An antibody Fv against a Morganellaceae HEAT repeat protein

A phenylalanine was the lone aromatic residue in this site, a mostly helical patch of charged and aliphatic side chains on a HEAT repeat domain-containing protein from Morganellaceae. The structures and binding effects here were all computed, and experiments might show something different.

Target: MDKQIIAMLIELTFRGNDDVKIAAISALGDYQATIEQEQAIIRLIELCKDPNKEVAVSSIRSLSKLSGYFTSLK

Starting Fv: VH: EVQLVESGAEVKKPGSSVKVSCKASGGTIGDYDYSWVRQAPGQGLEWMGGIILLVDKTNYAQKFQGRVTITADRSTSTVYMELSGLRSEDTAVYYCARLKDPIREGGLELWGRGTLVTVSS VL: QSVLTQPPSASGTPGQRVTISCSGSSSDIGRLYVYWYQQLPGTAPKLLIYRDDERPSGVPDRFSGSKSGTSASLAISGLRSEDEADYYCATWDYLLRVWVFGGGTKLTVL

Here is the predicted structure of the unmutated complex.
Amino acid sequence: MDKQIIAMLIELTFRGNDDVKIAAISALGDYQATIEQEQAIIRLIELCKDPNKEVAVSSIRSLSKLSGYFTSLK
Amino acid sequence: EVQLVESGAEVKKPGSSVKVSCKASGGTIGDYDYSWVRQAPGQGLEWMGGIILLVDKTNYAQKFQGRVTITADRSTSTVYMELSGLRSEDTAVYYCARLKDPIREGGLELWGRGTLVTVSS
Amino acid sequence: QSVLTQPPSASGTPGQRVTISCSGSSSDIGRLYVYWYQQLPGTAPKLLIYRDDERPSGVPDRFSGSKSGTSASLAISGLRSEDEADYYCATWDYLLRVWVFGGGTKLTVL
């Protein structure tokens, strides 16, 4: 269930327009299960380099949210 | 301009290992995705595995799982592929290739010229 | 492991149009972008088409890609003798970060 939802969100970061990509990135950052999905974390790190400034900023914010959660688990 | 320069041809015995290098000449290996693709004589292209340098993550085709190791050395701008337990069917030209841009799914745009590895008894 | 099927050979005469097919499953060709690689005799592969129908800089527009359902096609118009090569379709799985190549098509220019 969580894996399927996260896979769909990752797909939207590849195949969605920029507004859809930003929404998917935000959802990945808000969804606690994302931290367990390595491919989602790799994708967010890549998107920090996206030439669209809003996509890059959203990706940094989502990683920051997940990093805070990751730190509290350790 | 970056060029991928692979190590020279090798002749190996069955059961041994080979380590092929791929140097990013004229630049660095950066944070690109690199792949190793081989081609046996008269045969098609076969993807072996790759490395995501941005996160130092490797992945391998199931056929090669357990026999292939891909590594990188940023200080020498070189990516390596090591294949163990060599058999005669591993005789092939081995290419390194770089993914242009995974964000835009740009494909394997930069290729080395290939390294022949011959496995013979 | 390859699920991409290409005819093993194709042929045409100079000036004509040739198409090379690539078929696979909906989870491959239907879901993923298709790429085409040209391999001239004795050389490394060269990226010819990416993302189904886009050309890298330096690839002439007489090379075109298309996709419909679970089938993709490479079309070469204005065929030239230097187009004699092997052609491979491929997919890249963005989730698994894996490449799959078709078996290749040997194009002969008669």
């Amino acid at each position: 269930m969580d894996k399927q939802i996260i896979a769909m969100l990752i797909e939207l970061t590849f195949r969605g327009n920029d507004d859809v990509k930003i929404a998917a990135i935000s959802a990945l950052g808000d969804y606690q299960a994302t931290i367990e999905q390595e491919q989602a974390i790799i994708r967010l790190i890549e998107l920090c380099k996206d030439p669209n400034k809003e996509v890059a900023v959203s990706s940094i914010r989502s990683l920051s949210k997940l990093s805070g959660y990751f730190t509290s688990l350790k | 301009e970056v060029q991928l320069v692979e190590s020279g041809a090798e002749v190996k015995k069955p059961g041994s290992s080979v380590k092929v290098s791929c140097k990013a000449s004229g630049g660095t290996i950066g944070d690109y995705d690199y792949s190793w693709v081989r081609q046996a004589p008269g045969q098609g292209l076969e993807w072996m595995g790759g490395i995501i340098l941005l996160v130092d993550k490797t992945n391998y085709a199931q056929k090669f799982q357990g026999r292939v190791t891909i590594t990188a050395d940023r200080s020498t701008s070189t990516v390596y592929m090591e294949l163990s337990g060599l058999r005669s069917e591993d005789t092939a030209v081995y290419y390194c290739a770089r993914l242009k841009d995974p964000i835009r799914e740009g494909g394997l745009e930069l290729w080395g010229r290939g390294t022949l590895v011959t496995v013979s008894s | 492991q390859s699920v991409l099927t290409q005819p093993p050979s194709a042929s045409g005469t100079p000036g004509q149009r040739v198409t090379i097919s690539c078929s696979g499953s909906s989870s491959d060709i239907g879901r993923l972008y298709v790429y085409w690689y040209q391999q001239l005799p004795g050389t490394a592969p060269k990226l010819l088409i990416y993302r189904d129908d886009e050309r890298p800089s330096g690839v002439p527009d007489r090379f075109s890609g298309s996709k419909s359902g679970t089938s993709a096609s490479l079309a070469i118009s204005g065929l030239r003798s230097e187009d004699e090569a092997d052609y491979y379709c491929a997919t890249w799985d963005y989730l698994l970060r894996v490449w799959v190549f078709g078996g290749g098509t040997k194009l002969t220019v008669l």

Numbering is sequential along each chain. Binder residues are marked heavy or light, and unmarked residues are the target's. Each design was made from the best one so far, the baseline.

The first design carried light p.Ile29Pro, at a CDR-L1 position with no stable target contact. Its predicted affinity exceeded that of the starting Fv, and it became the baseline. The proline made no stable contact either, although heavy Ile103 gained a backbone hydrogen bond to Arg43. Proline may have stiffened the loop, but the local contacts did not explain the gain.

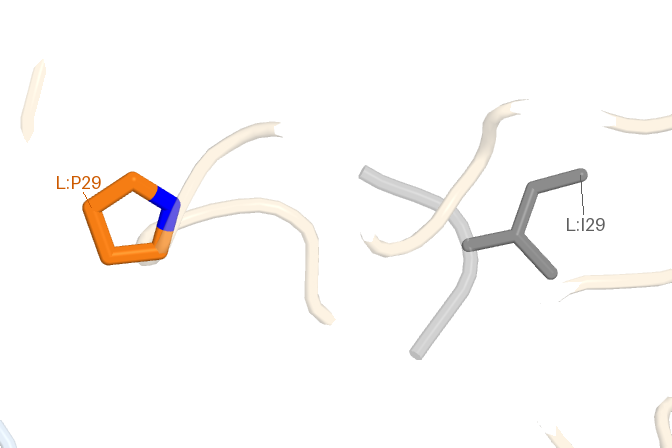
Light p.Ile29Pro, old binder laid onto the new pose, with the old side chain gray, the new one orange and no target residue (otherwise blue) near enough to draw. Only one of the repeated predictions is pictured each time, with dashes for its possible hydrogen bonds; the text goes by what most predictions agree on, which may be fewer bonds.

Light p.Tyr94Leu replaced a CDR-L3 ring that lay against Glu11 and Phe14. Modelled with the target, this variant seemed a weaker binder and was dropped. The leucine touched Ile10 and Phe14, while heavy Val55 lost Ile45, suggesting a small shift in how the Fv sat.

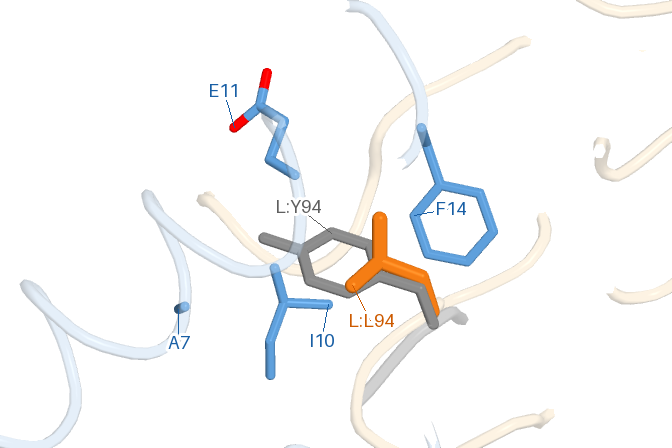
Light p.Tyr94Leu with target Ala7, Ile10, Glu11 and Phe14.

Light p.Leu95Asp and light p.Arg97Gln came together. The leucine had rested on Ala7 and Ile10, and the arginine had formed a salt bridge with Glu46. The predicted consequence for complex formation was a large loss. No reliable pose emerged. Either a carboxylate on a hydrophobic patch or the missing ion pair could have been responsible.

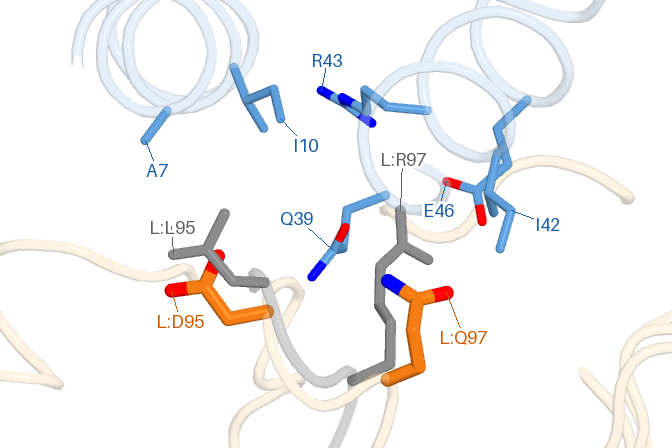
Light p.Leu95Asp and light p.Arg97Gln with target Ala7, Ile10, Arg43 and Glu46.

Heavy p.Pro102Arg changed a CDR-H3 residue that grazed Phe14, Arg43 and Glu46, while light p.Tyr94Ile removed the ring on Glu11 and Phe14. Computed affinity roughly equalled the baseline's, and neither swap was kept. The isoleucine held both contacts and added Ile10, while the arginine sat near the similarly charged Lys49. Their effects may have cancelled.

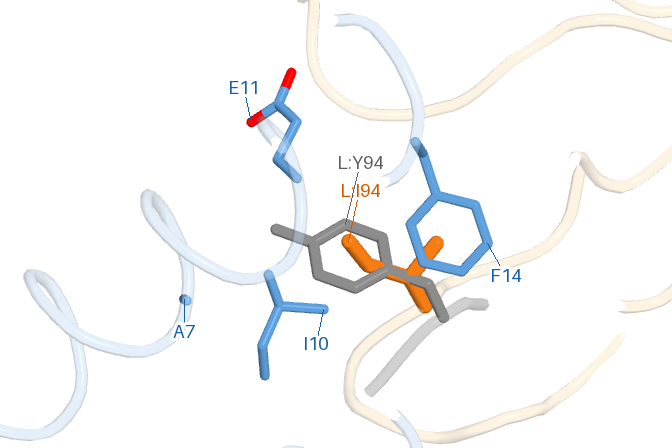
Light p.Tyr94Ile with target Ala7, Ile10, Glu11 and Phe14.

Heavy p.Leu54Glu put an acid in CDR-H2, where leucine had leaned on Ile45 and Glu46. The modelled variant seemed a far weaker binder and was discarded. It had no dependable pose, probably because hydrophobic cover for Ile45 had given way to a negative charge beside Glu46.

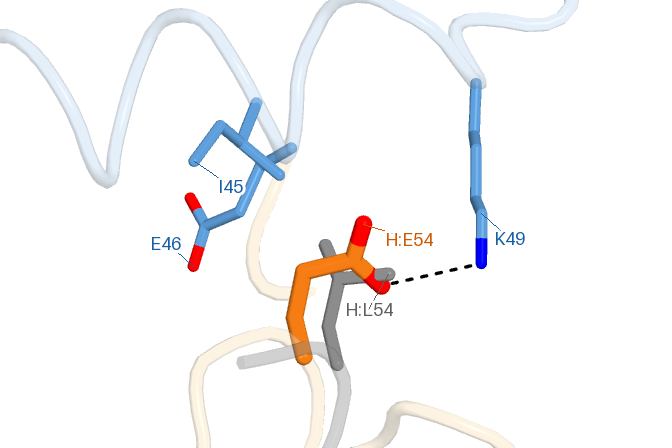
Heavy p.Leu54Glu with target Ile45, Glu46 and Lys49.

Next came heavy p.Lys57Gly with heavy p.Ile103Pro. The lysine had lain along Glu38 in a salt bridge, and the isoleucine had touched Lys49 and Asp50 besides making its backbone bond to Arg43. The predicted result was a large loss of binding, with no settled pose. Glycine cannot form the ion pair, and proline constrains the backbone and lacks an amide hydrogen, so both were plausible causes.

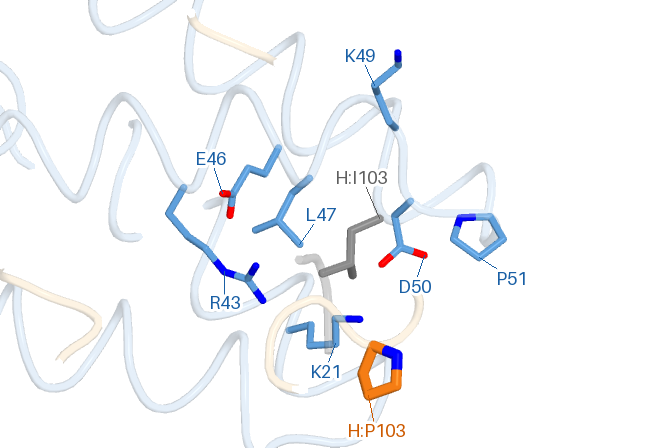
Heavy p.Ile103Pro laid onto the baseline pose, with target Arg43, Lys49 and Asp50.

Light p.Leu32Val shortened a CDR-L1 side chain that only brushed Arg15. Predicted affinity about matched that of the baseline, which stayed. Valine brushed Arg15 too, so there was apparently little packing to gain or lose.

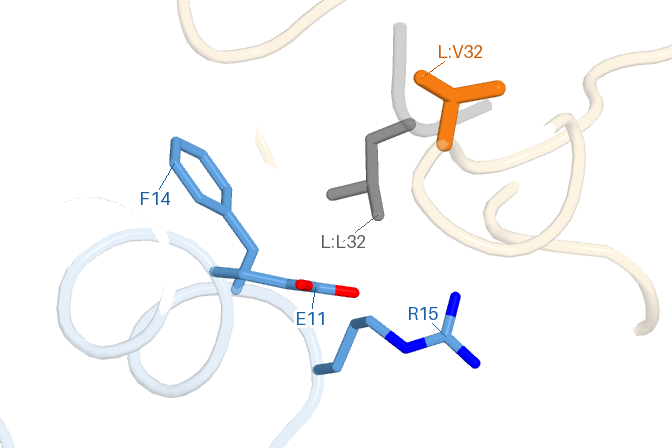
Light p.Leu32Val with target Glu11, Phe14 and Arg15.

Heavy p.Leu54Gly and light p.Leu95Val changed two leucines, the first on Ile45 and Glu46, the second on Ala7 and Ile10. In the model this variant looked a much weaker binder and could not be placed reliably. Trimming hydrophobic contact at two separate patches was the likely cause, though each swap's share was unknown.

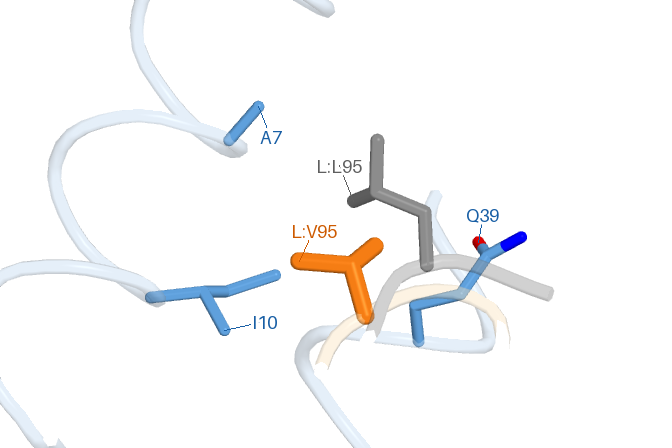
Light p.Leu95Val with target Ala7, Ile10 and Gln39.

Heavy p.Pro102Ser and heavy p.Glu105Pro moved a proline along CDR-H3. The old proline had skimmed Phe14, Arg43 and Glu46, and the glutamate had lain on Phe14. The computed effect on complex formation was a gain, and both swaps entered the baseline. The serine hydrogen-bonded to Glu46 and made a backbone bond to Arg43, while the new proline kept the Phe14 contact. A hydroxyl suits a carboxylate and a nonpolar ring suits an aromatic one, so either could have helped.

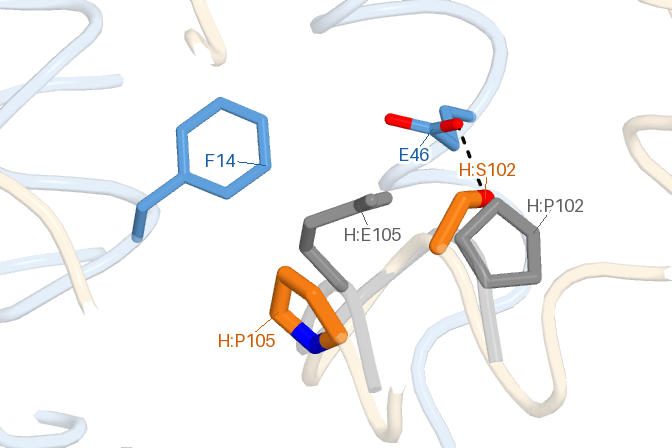
Heavy p.Pro102Ser and heavy p.Glu105Pro with target Phe14 and Glu46.

Heavy p.Leu54His and heavy p.Ile103Tyr put rings where aliphatic side chains had met Ile45 and Glu46, and Lys49 and Asp50, respectively. Predicted affinity fell far behind the new baseline's. Without a trustworthy pose, a poor fit of these larger, more polar groups could only be inferred.

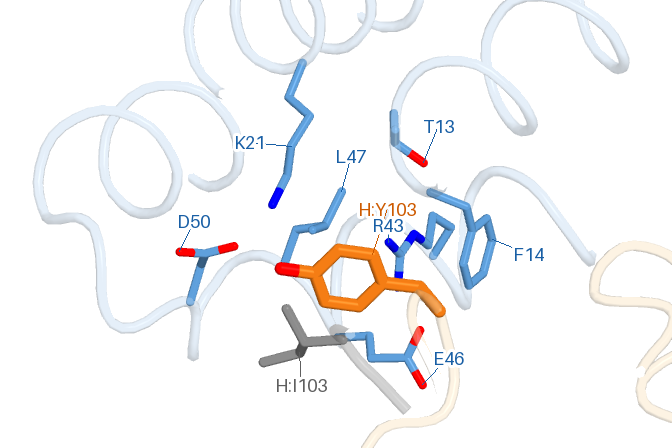
Heavy p.Ile103Tyr laid onto the baseline pose, with target Phe14, Arg43, Leu47 and Asp50.

Light p.Tyr94Asn was paired with light p.Arg97Leu. The tyrosine now covered Glu11, Phe14 and Arg15, and the arginine bridged to Glu46 while lying near Arg43. As modelled, the variant seemed a far weaker binder and had no clear pose. Any relief of repulsion from Arg43 was presumably outweighed by lost packing, the lost salt bridge or both.

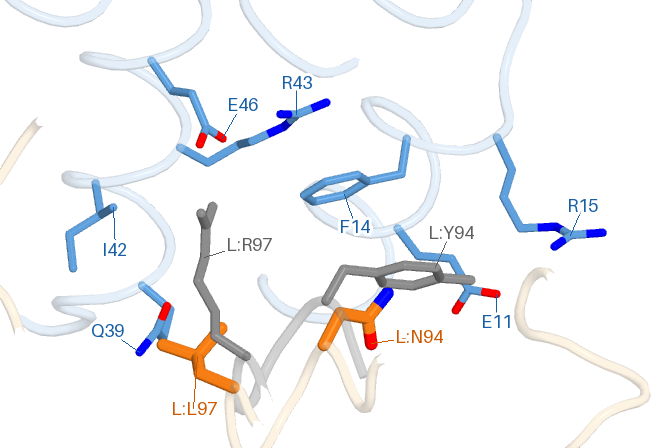
Light p.Tyr94Asn and light p.Arg97Leu laid onto the baseline pose, with target Glu11, Phe14, Arg15, Arg43 and Glu46.

Light p.Arg31Ile and light p.Tyr33Ala both fell in CDR-L1. The arginine had touched Glu11 and made a backbone bond to Arg15, against which the tyrosine rested. Expected affinity was about level with the baseline's, and the pair was not kept. Neither new residue held a contact, but light Tyr94 picked up Ile10. Either that compensated or the old contacts contributed little.

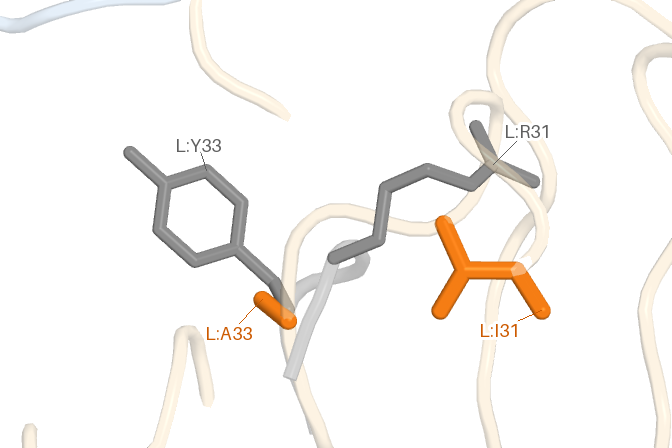
Light p.Arg31Ile and light p.Tyr33Ala, old binder laid onto the new pose, with no target residue near enough to draw.

Heavy p.Lys57Met replaced the salt-bridge partner of Glu38, and light p.Asp52Phe replaced a CDR-L2 acid just within reach of Arg15. For complex formation the prediction was a large loss, with the pose unresolved. Both swaps removed a charge complementary to the target, which may explain it.

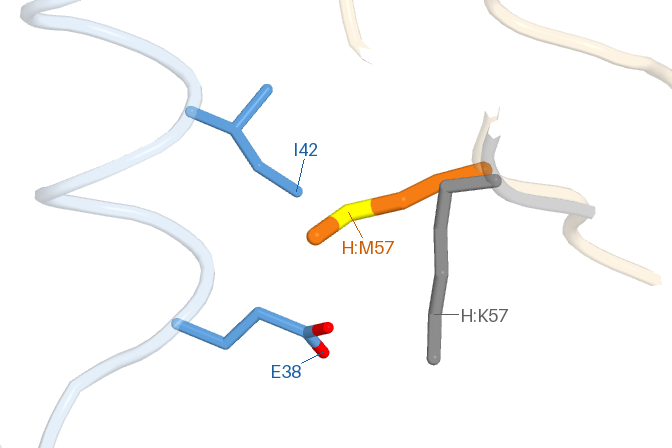
Heavy p.Lys57Met laid onto the baseline pose, with target Glu38 and Ile42.

Heavy p.Ile103Trp enlarged the residue on Lys49 and Asp50, and light p.Leu95Tyr the one on Ala7 and Ile10. Computed affinity trailed the baseline's by a wide margin. No convincing pose was found, perhaps because one or both spots lacked room for a ring.

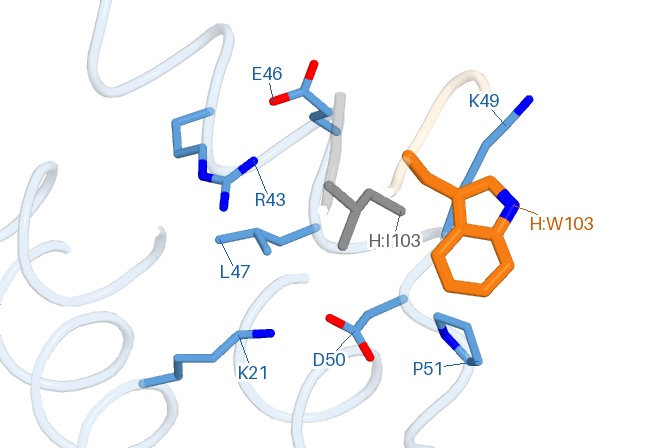
Heavy p.Ile103Trp laid onto the baseline pose, with target Arg43, Lys49, Asp50 and Pro51.

Heavy p.Ile103Phe then changed only that isoleucine, with its contacts to Arg43, Lys49 and Asp50. The modelled variant appeared a far weaker binder and was set aside. Phenylalanine kept the backbone bond to Arg43 but lay on Asp50 and Pro51, leaving Lys49. Heavy Ser102 lost its bond to Glu46, and heavy Arg104 approached the positive Lys21, suggesting that the ring had displaced the loop.

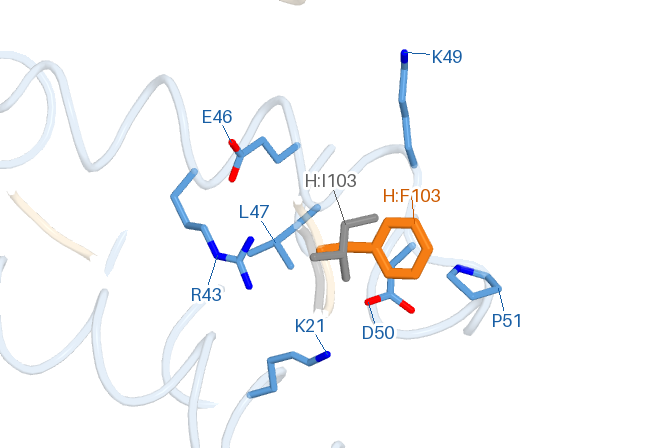
Heavy p.Ile103Phe with target Lys21, Arg43, Glu46, Lys49, Asp50 and Pro51.

Heavy p.Asp56Gly, at a CDR-H2 position without lasting target contact, came with light p.Tyr94Leu, at the ring on Glu11, Phe14 and Arg15. The predicted consequence was a gain in binding, and both were carried forward. The leucine touched Glu11 and Phe14. Backbone bonds from light Gly30 and light Leu32 to Arg15 replaced the one from light Arg31, although light Asp28 came near the negative Glu11. The same leucine swap had fared worse alone on an earlier baseline, so the gain may have come from the glycine, the altered CDR-H3 background or the combination.

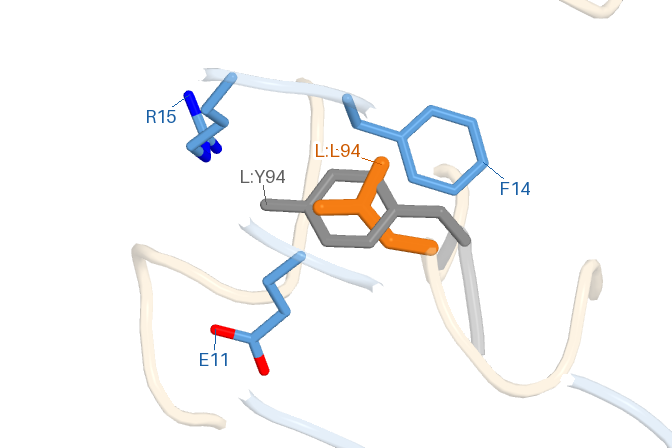
Light p.Tyr94Leu with target Glu11, Phe14 and Arg15.

Heavy p.Leu54Ser put a small polar residue where leucine now spanned Ile45, Glu46 and Lys49. Predicted affinity lay far below the baseline's. The Fv took a different pose, with the serine just grazing Arg15, which suggested that the leucine had anchored the original orientation.

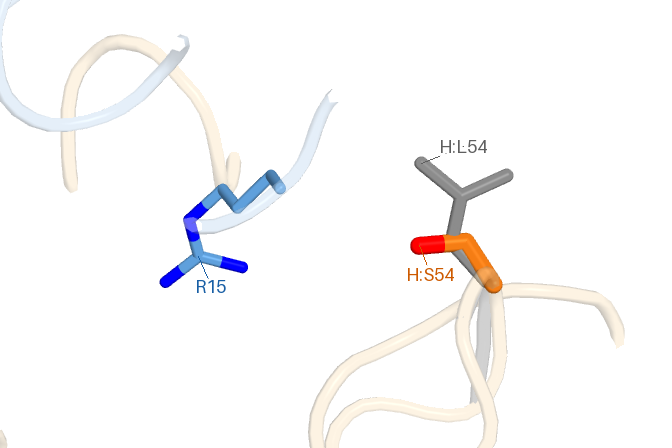
Heavy p.Leu54Ser, old binder laid onto the new pose, with target Arg15.

Heavy p.Ser102Lys and heavy p.Ile103Thr replaced the serine bonded to Glu46 and the isoleucine on Lys49 and Asp50. Modelled in the complex, the variant seemed a much weaker binder and was not kept. Both new residues made backbone bonds to Arg43, but the Glu46 bond and the packing were gone. Backbone bonds apparently could not stand in for them.

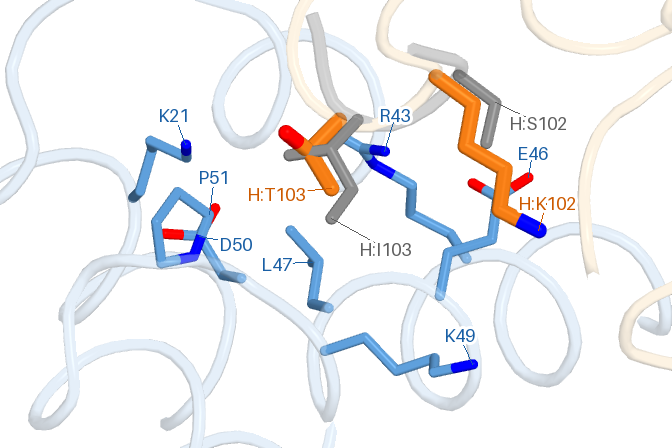
Heavy p.Ser102Lys and heavy p.Ile103Thr with target Arg43, Glu46, Lys49 and Asp50.

The best design overall combined light p.Ile29Pro, light p.Tyr94Leu, heavy p.Asp56Gly, heavy p.Pro102Ser and heavy p.Glu105Pro. It was predicted to bind far better than the starting Fv, through a confidently modelled interface.

Final Fv: VH: EVQLVESGAEVKKPGSSVKVSCKASGGTIGDYDYSWVRQAPGQGLEWMGGIILLVGKTNYAQKFQGRVTITADRSTSTVYMELSGLRSEDTAVYYCARLKDSIRPGGLELWGRGTLVTVSS VL: QSVLTQPPSASGTPGQRVTISCSGSSSDPGRLYVYWYQQLPGTAPKLLIYRDDERPSGVPDRFSGSKSGTSASLAISGLRSEDEADYYCATWDLLLRVWVFGGGTKLTVL

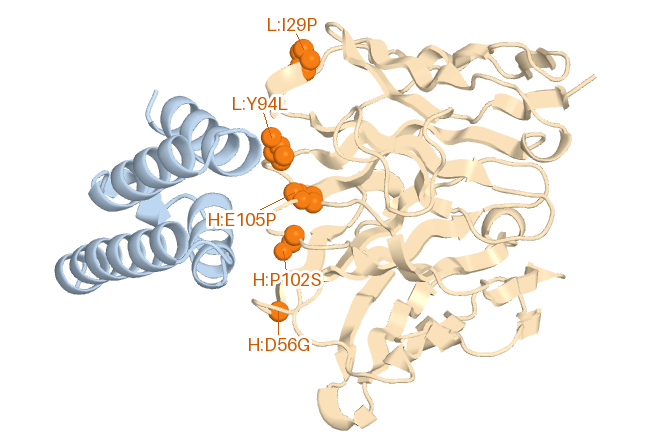
The whole final complex, with the target pale blue, the binder pale orange and side chains that differ from the start as orange spheres.

For this target, the predictions most clearly favored two aliphatic anchors, each tested by single swaps: heavy Leu54 on Ile45 and Glu46, and heavy Ile103 on Lys49 and Asp50. From paired swaps, and so less certainly, they favored a small hydrogen-bond donor at heavy 102 for Glu46, proline at heavy 105 against Phe14, leucine at light 95 by Ala7, and positive charges at heavy 57 and light 97 for Glu38 and Glu46. Light 94 suited a sizeable side chain on Phe14, with the choice of tyrosine or leucine depending on context, while light 31 to 33 tolerated the changes tried. The predictions argued against an acid or a small polar residue at heavy 54, an aromatic ring at heavy 103, and combinations that gave up the salt bridge to Glu38 or Glu46.